How does a small helical protein hold on to a surface that mixes exposed charges with nonpolar patches? On this face of the bacterial endoribonuclease YbeY, acidic and nonpolar side chains lie together across a sheet, bordered by a helix and loops. A binder has to cover greasy surface while making up for the water it strips from polar groups.

Target sequence: MSVDVTSRRPGKQASRRRIKKQAEKILRFLNQEQAELSIALVGNREIRELNARYRDKDQPTDVLSFSCEGPLEGDQQLLGDVVISLETAAQQAKERGKTLEEEIEDLLIHGILHLLGYDHERSPEEARVMRRLERRVRRQLDEEDS

Starting binder, a 64-residue minibinder: MTLREFKALAREIIFFPPSVPWAEVERYGRELLRRAEEELTPREQRRLRRAVEHYLRLWNRARQ

In silico complex, binder last:
């Protein structure tokens, strides 16, 4: 597997090395050990612009996923991109009583599941499936980190 | 530069504003691939090309 993390934000609000390590664990727990994943850490202005342009929704969001089209098997597959707003993640972590690291991990799980084709907006049944997977992966992360 | 660094530059394509002409966006991607010919192995060049094509496709689709 190959996980690359870049930041378009100055400073060290979040450890890129830790985010990479946690994303690798998430991919392993989801049986995606041959995947390539790109993670971009951005601010609210940038993610709003992406949301407006690529989702036709001119509003803030916490995470966006850009799936790669093409062969899923064979050579190492570019799964796509997960873009996270550090500003929204920090605000949500504070509101939810979580560390920023925990909130970023939850957003990564959510974003990676979207890259894999899960969609919580298509039906209540799909929402339940996705939520169940999110909880399972969160438990596996917590168990490995302890 | 490494493959990782080239891929990070390729990802910048999705952040280009819609006012940038397609020809300039496409040229940016081609220049990355041209530079990679001098610095990456053939296998790494193929992986970069796939990433560039992915981002160009996303950008081009969004400009419609």

All structures and outcomes here are computed, and no effect on binding has been tested by experiment. Each candidate is compared with the reference, the best design so far, which changes only when a candidate ranks better.

What does K7N do in the binder's first helix? It ranks worse. The lysine forms salt bridges with the target's D4 and E36, whereas the shorter, neutral asparagine finds no lasting partner. Binder R11 picks up D4, but this apparently cannot replace a positive charge between the acids.

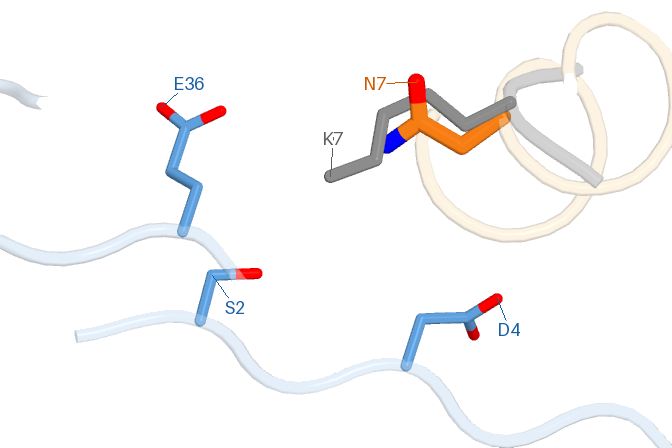
K7N beside target S2, D4 and E36, with the old side chain gray, the new one orange and target residues blue. In every panel, a dashed line is a polar contact in that particular model; the text goes by what most predictions agree on, which may be fewer bonds.

How does H54L/L58Q fare in the third helix? It comes out far behind in the prediction. Binder H54 rests against target C68 and L78 and hydrogen-bonds to D81; leucine keeps only C68. Glutamine at 58 trades nonpolar contact with target F66 for a hydrogen bond to the S67 backbone. Either loss could be responsible, since each swap changes the polarity of a well-matched side chain.

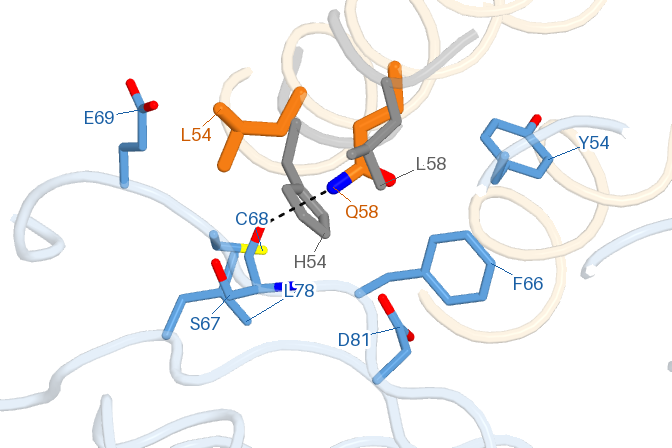
H54L/L58Q with target Y54, F66, S67, C68, E69, L78 and D81.

What about R47N/Y55T, in the same helix? The ranking is essentially unchanged. Binder R47 gives up its salt bridge to target E36 and hydrogen bond to Q76, though asparagine still hydrogen-bonds to E36. Threonine loses the tyrosine's packing and hydrogen bond with target D81. These interactions seem dispensable in this combination.

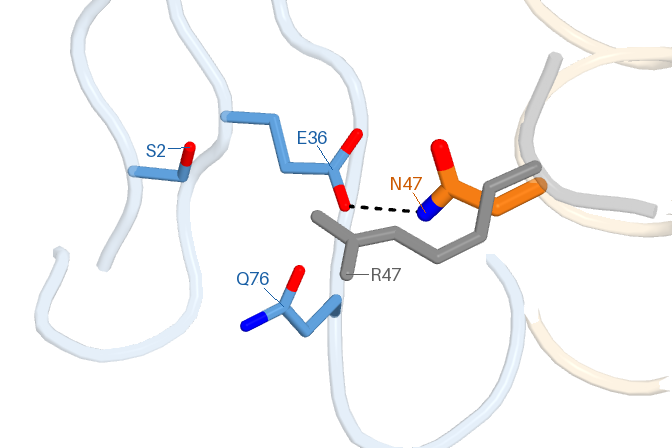
R47N near target S2, E36 and Q76.

Where does E12Q/P17Y/H54M land? It ranks far worse, and the modeling cannot place it reliably on the target. In the reference, binder E12 pairs with target R8, P17 grazes R53, and H54 bonds to D81. The substitutions remove a charge, a rigid loop residue and a polar ring together, so none can be singled out.

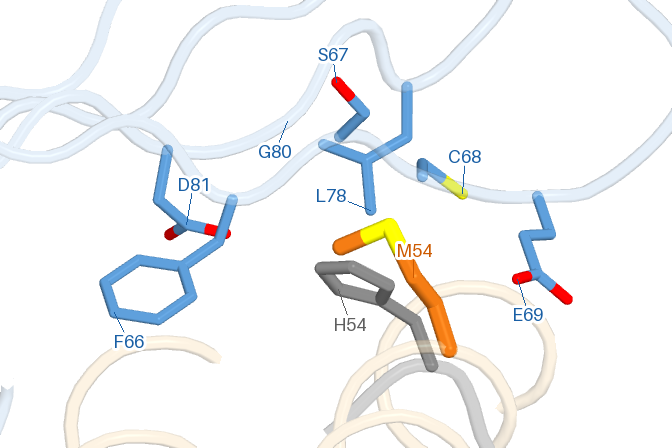
H54M, laid onto the earlier design's pose, with target F66, S67, C68, E69, L78, G80 and D81.

What comes of R43E/W59F? This candidate ranks better and becomes the reference. Binder W59 lies against target R53, while the smaller phenylalanine only brushes R53 and Y54. Position 43 goes from having no stable contact to placing a negative charge near target D75, normally unfavorable. Binder R47 gains a hydrogen bond to target S2, but the contacts do not clearly explain the improvement.

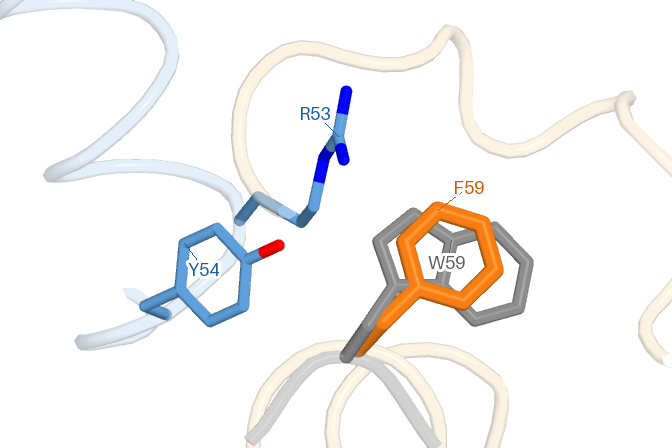
W59F beside target R53 and Y54.

How does R50K/H54Y compare? It falls far behind in the prediction. Binder R50 bonds to the backbone of target P71 and lies against E73; lysine makes only glancing contact with that loop. Tyrosine at 54 packs on target F66, S67 and C68 and bonds to backbone there, but loses D81. Backbone bonds may be a poor substitute for that acid, though the lysine could also carry the cost.

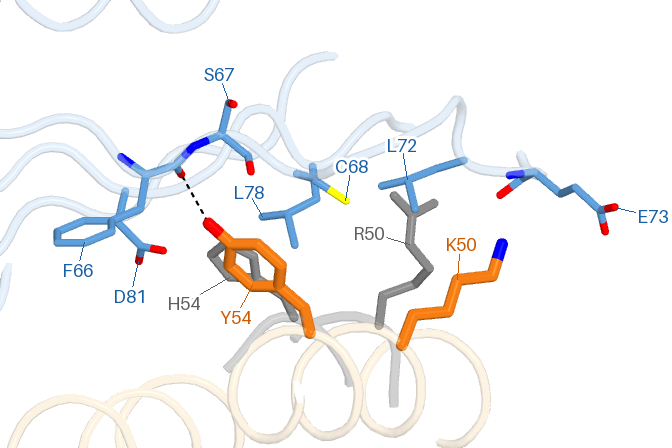
R50K/H54Y with target F66, S67, C68, L72, E73, L78 and D81.

Does A51V change anything? It ranks about level with the reference. Alanine skims target L78, and valine skims both L78 and E36, so the added bulk finds little to hold. Binder R11 loses contact with target I39, A40 and D81 at no evident net cost.

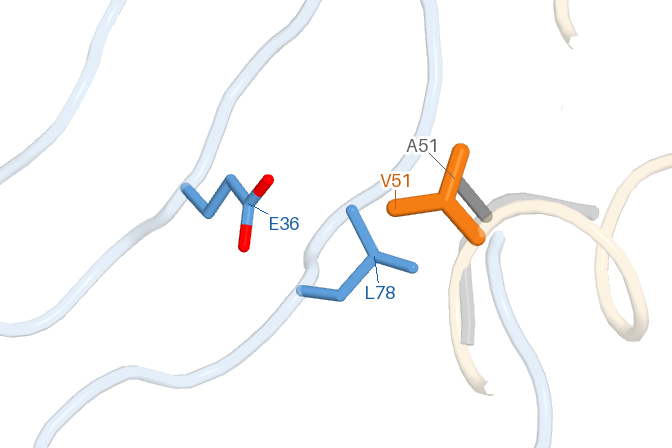
A51V near target E36 and L78.

What happens with F15W/R47N/H54Y? The candidate ranks far worse. Tryptophan covers the same target residues as binder F15: R8, V42 and L50. Asparagine at 47 loses target S2 and E36, and tyrosine at 54 again loses D81. Since R47N was tolerated in an earlier combination, suspicion falls on H54Y, although it is never tested alone.

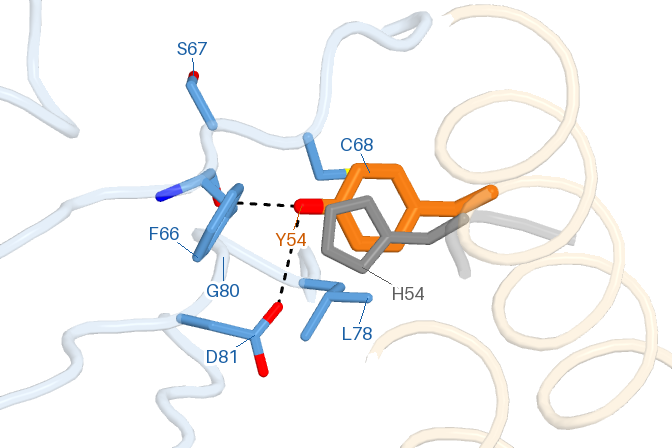
H54Y among target F66, S67, C68, L78, G80 and D81.

And R46H/R47K/F59Y? This one comes out behind. Histidine at 46 adds only a light touch on target E73, and tyrosine at 59 brushes R53 and Y54 as phenylalanine does. The clearest change is at 47, where lysine keeps the charge but loses the bonds to target S2 and E36, perhaps for lack of arginine's reach.

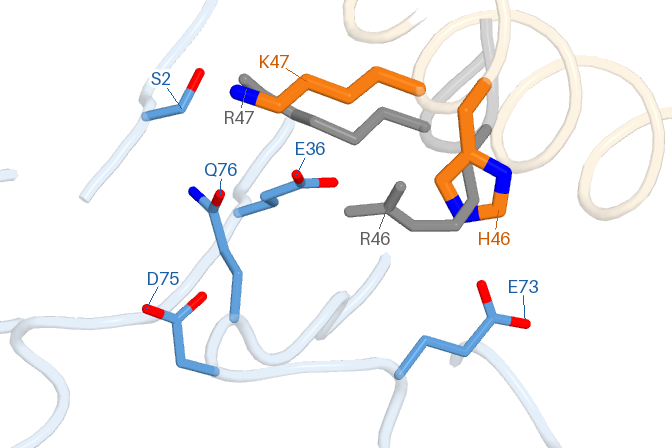
R46H/R47K near target S2, E36, E73, D75 and Q76.

What is the effect of R4K, near the binder's N-terminus? The prediction hardly moves. Arginine grazes target D4 and V5, while lysine settles against D4 without forming a salt bridge. Either long, basic side chain seems acceptable at this edge.

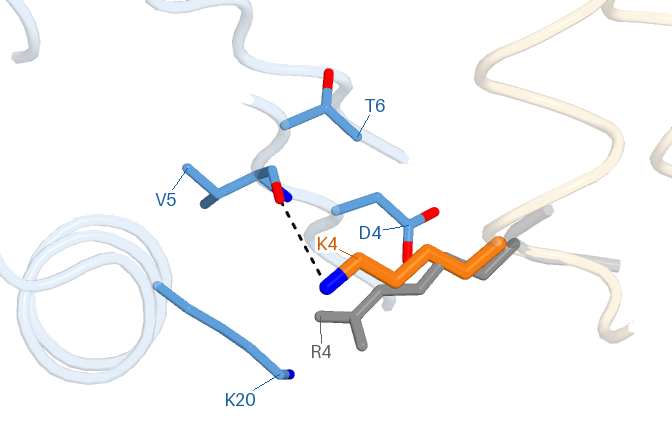
R4K near target D4, V5, T6 and K20.

How does A62S do at the other end? It neither gains nor loses ground. Serine keeps alanine's contact with target Y54 and adds packing and a hydrogen bond with R53. The new bond may merely replace one to water.

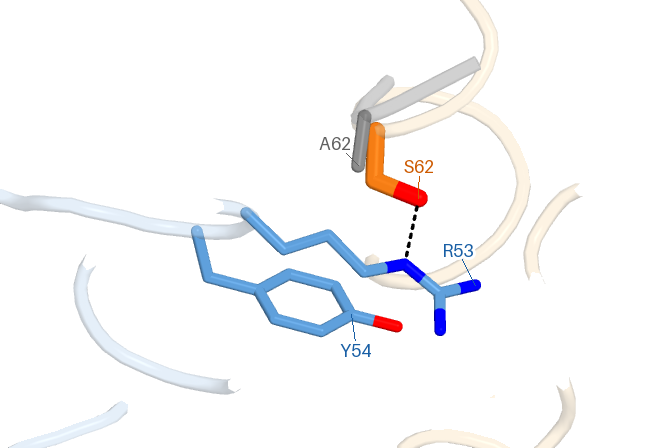
A62S beside target R53 and Y54.

Where does F15M/E43K stand? It ranks worse. Methionine at 15 keeps target L50 and reaches E46 but lets go of R8 and V42, suggesting that a flat ring covers this patch better. Lysine at 43 removes the like-charge pairing with target D75 yet scarcely contacts it, and its share in the result is unknown.

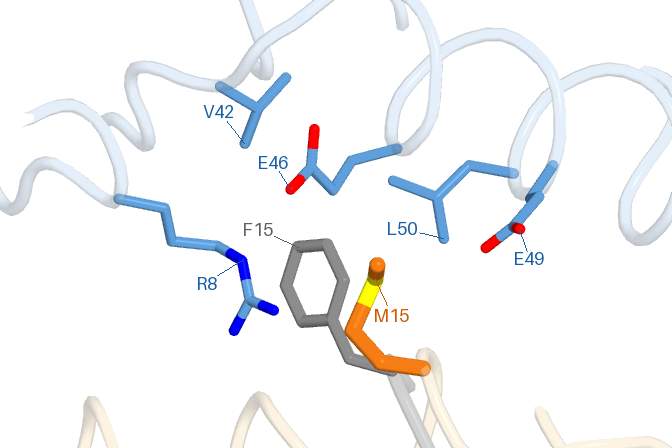
F15M with target R8, V42, E46, E49 and L50.

What follows from I14Y/Y55L? The candidate comes out far behind. Binder I14 nestles against target L50 and Y54. Tyrosine extends this to F66 and D81, bonding to the acid, while the backbone hydrogen bond shifts from target Y54 to R53. Leucine at 55 loses D81, but so did the tolerated threonine. Crowding by the new ring is plausible, since binder R11 also loses target I39 and A40, but remains unproven.

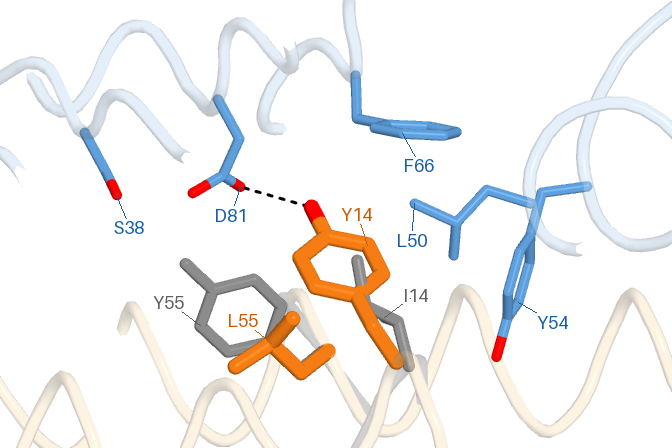
I14Y/Y55L with target S38, L50, Y54, F66 and D81.

How does R4K/F6L/F16M perform? It comes out ahead, and all three substitutions carry forward. Position 4 still grazes target D4 and V5, position 6 has no stable target contact, and methionine at 16 keeps the backbone bond to target R53. Binder I14 gains target F66, as it also does in candidates that bring no benefit. R4K alone was neutral, which points toward the phenylalanine replacements, though the contacts do not show why.

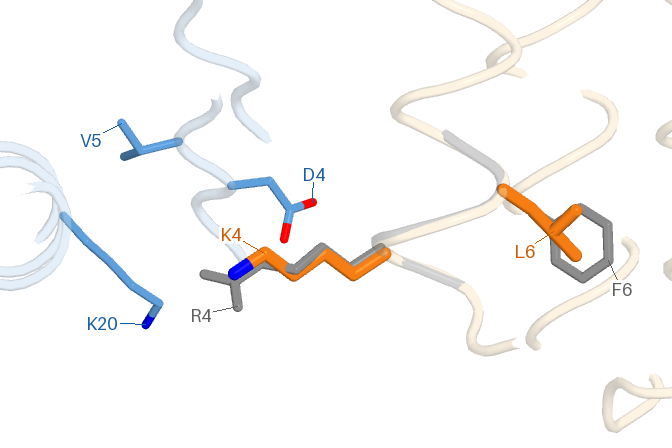
R4K/F6L with target D4, V5 and K20.

What does R11M do in the first helix? It ranks better and becomes the reference. Arginine hydrogen-bonds to target T6, S38 and the I39 backbone, forms a salt bridge with D81 and packs on A40. Methionine keeps only the A40 contact. A likely reading is that burying arginine's charge costs more than its bonds repay, whereas methionine covers the sheet without that penalty.

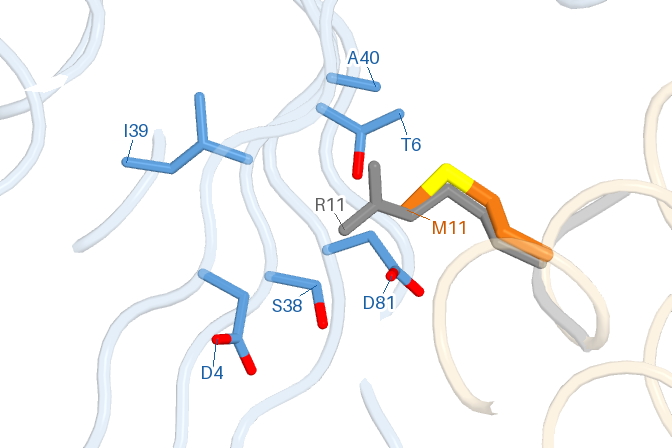
R11M with target D4, T6, S38, I39, A40 and D81.

What becomes of F15A/R47K/Y55E? It ranks far worse, with no dependable bound arrangement. Alanine removes the ring that covers target R8, V42 and L50, lysine replaces the arginine bonded to S2 and E36, and glutamate puts an acid where tyrosine meets D81. Lost packing and repulsion are both possible causes.

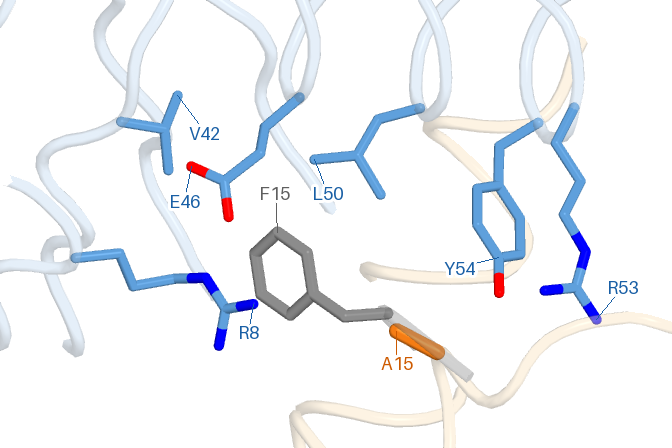
F15A, laid onto the earlier design's pose, with target R8, V42, E46, L50, R53 and Y54.

Which design is best overall? The one carrying R4K/F6L/R11M/F16M/R43E/W59F ranks far better than the start, and its interface is predicted with confidence.

Final binder: MTLKELKALAMEIIFMPPSVPWAEVERYGRELLRRAEEELTPEEQRRLRRAVEHYLRLFNRARQ

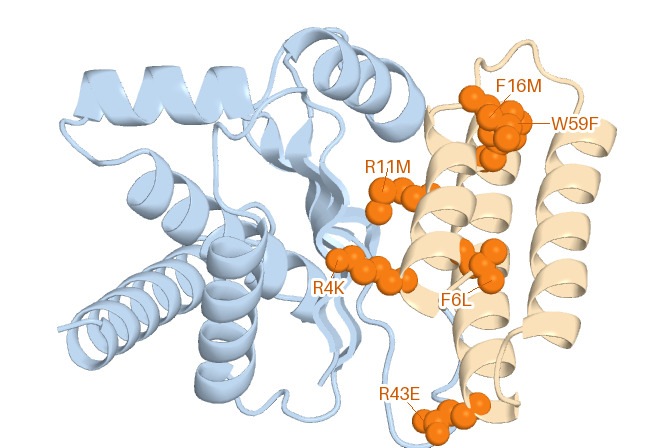
The final complex, with the target pale blue, the binder pale orange and side chains that differ from the start as orange spheres.

What does this target want from a binder? In the first helix, the predictions favor a positive side chain at 7 between target D4 and E36, and methionine over arginine at 11, against A40. Both rest on single substitutions. Combined changes suggest keeping isoleucine at 14 against target L50, Y54 and F66, and phenylalanine at 15 over R8, V42 and L50.

In the third helix, they favor histidine at 54, which packs on target F66 and C68 while bonding to D81. Every candidate replacing it ranks far worse, though always with other substitutions present. More tentatively, they favor leucine at 58 on target F66, and arginine over lysine at 47 and 50. Binder positions 4, 51 and 62 tolerate modest changes.

The predictions argue against removing the charge at 7, and less firmly against enlarging 14, losing the ring at 15 or placing an acid beside target D81. Extra hydrogen bonds are no guarantee of better predicted binding.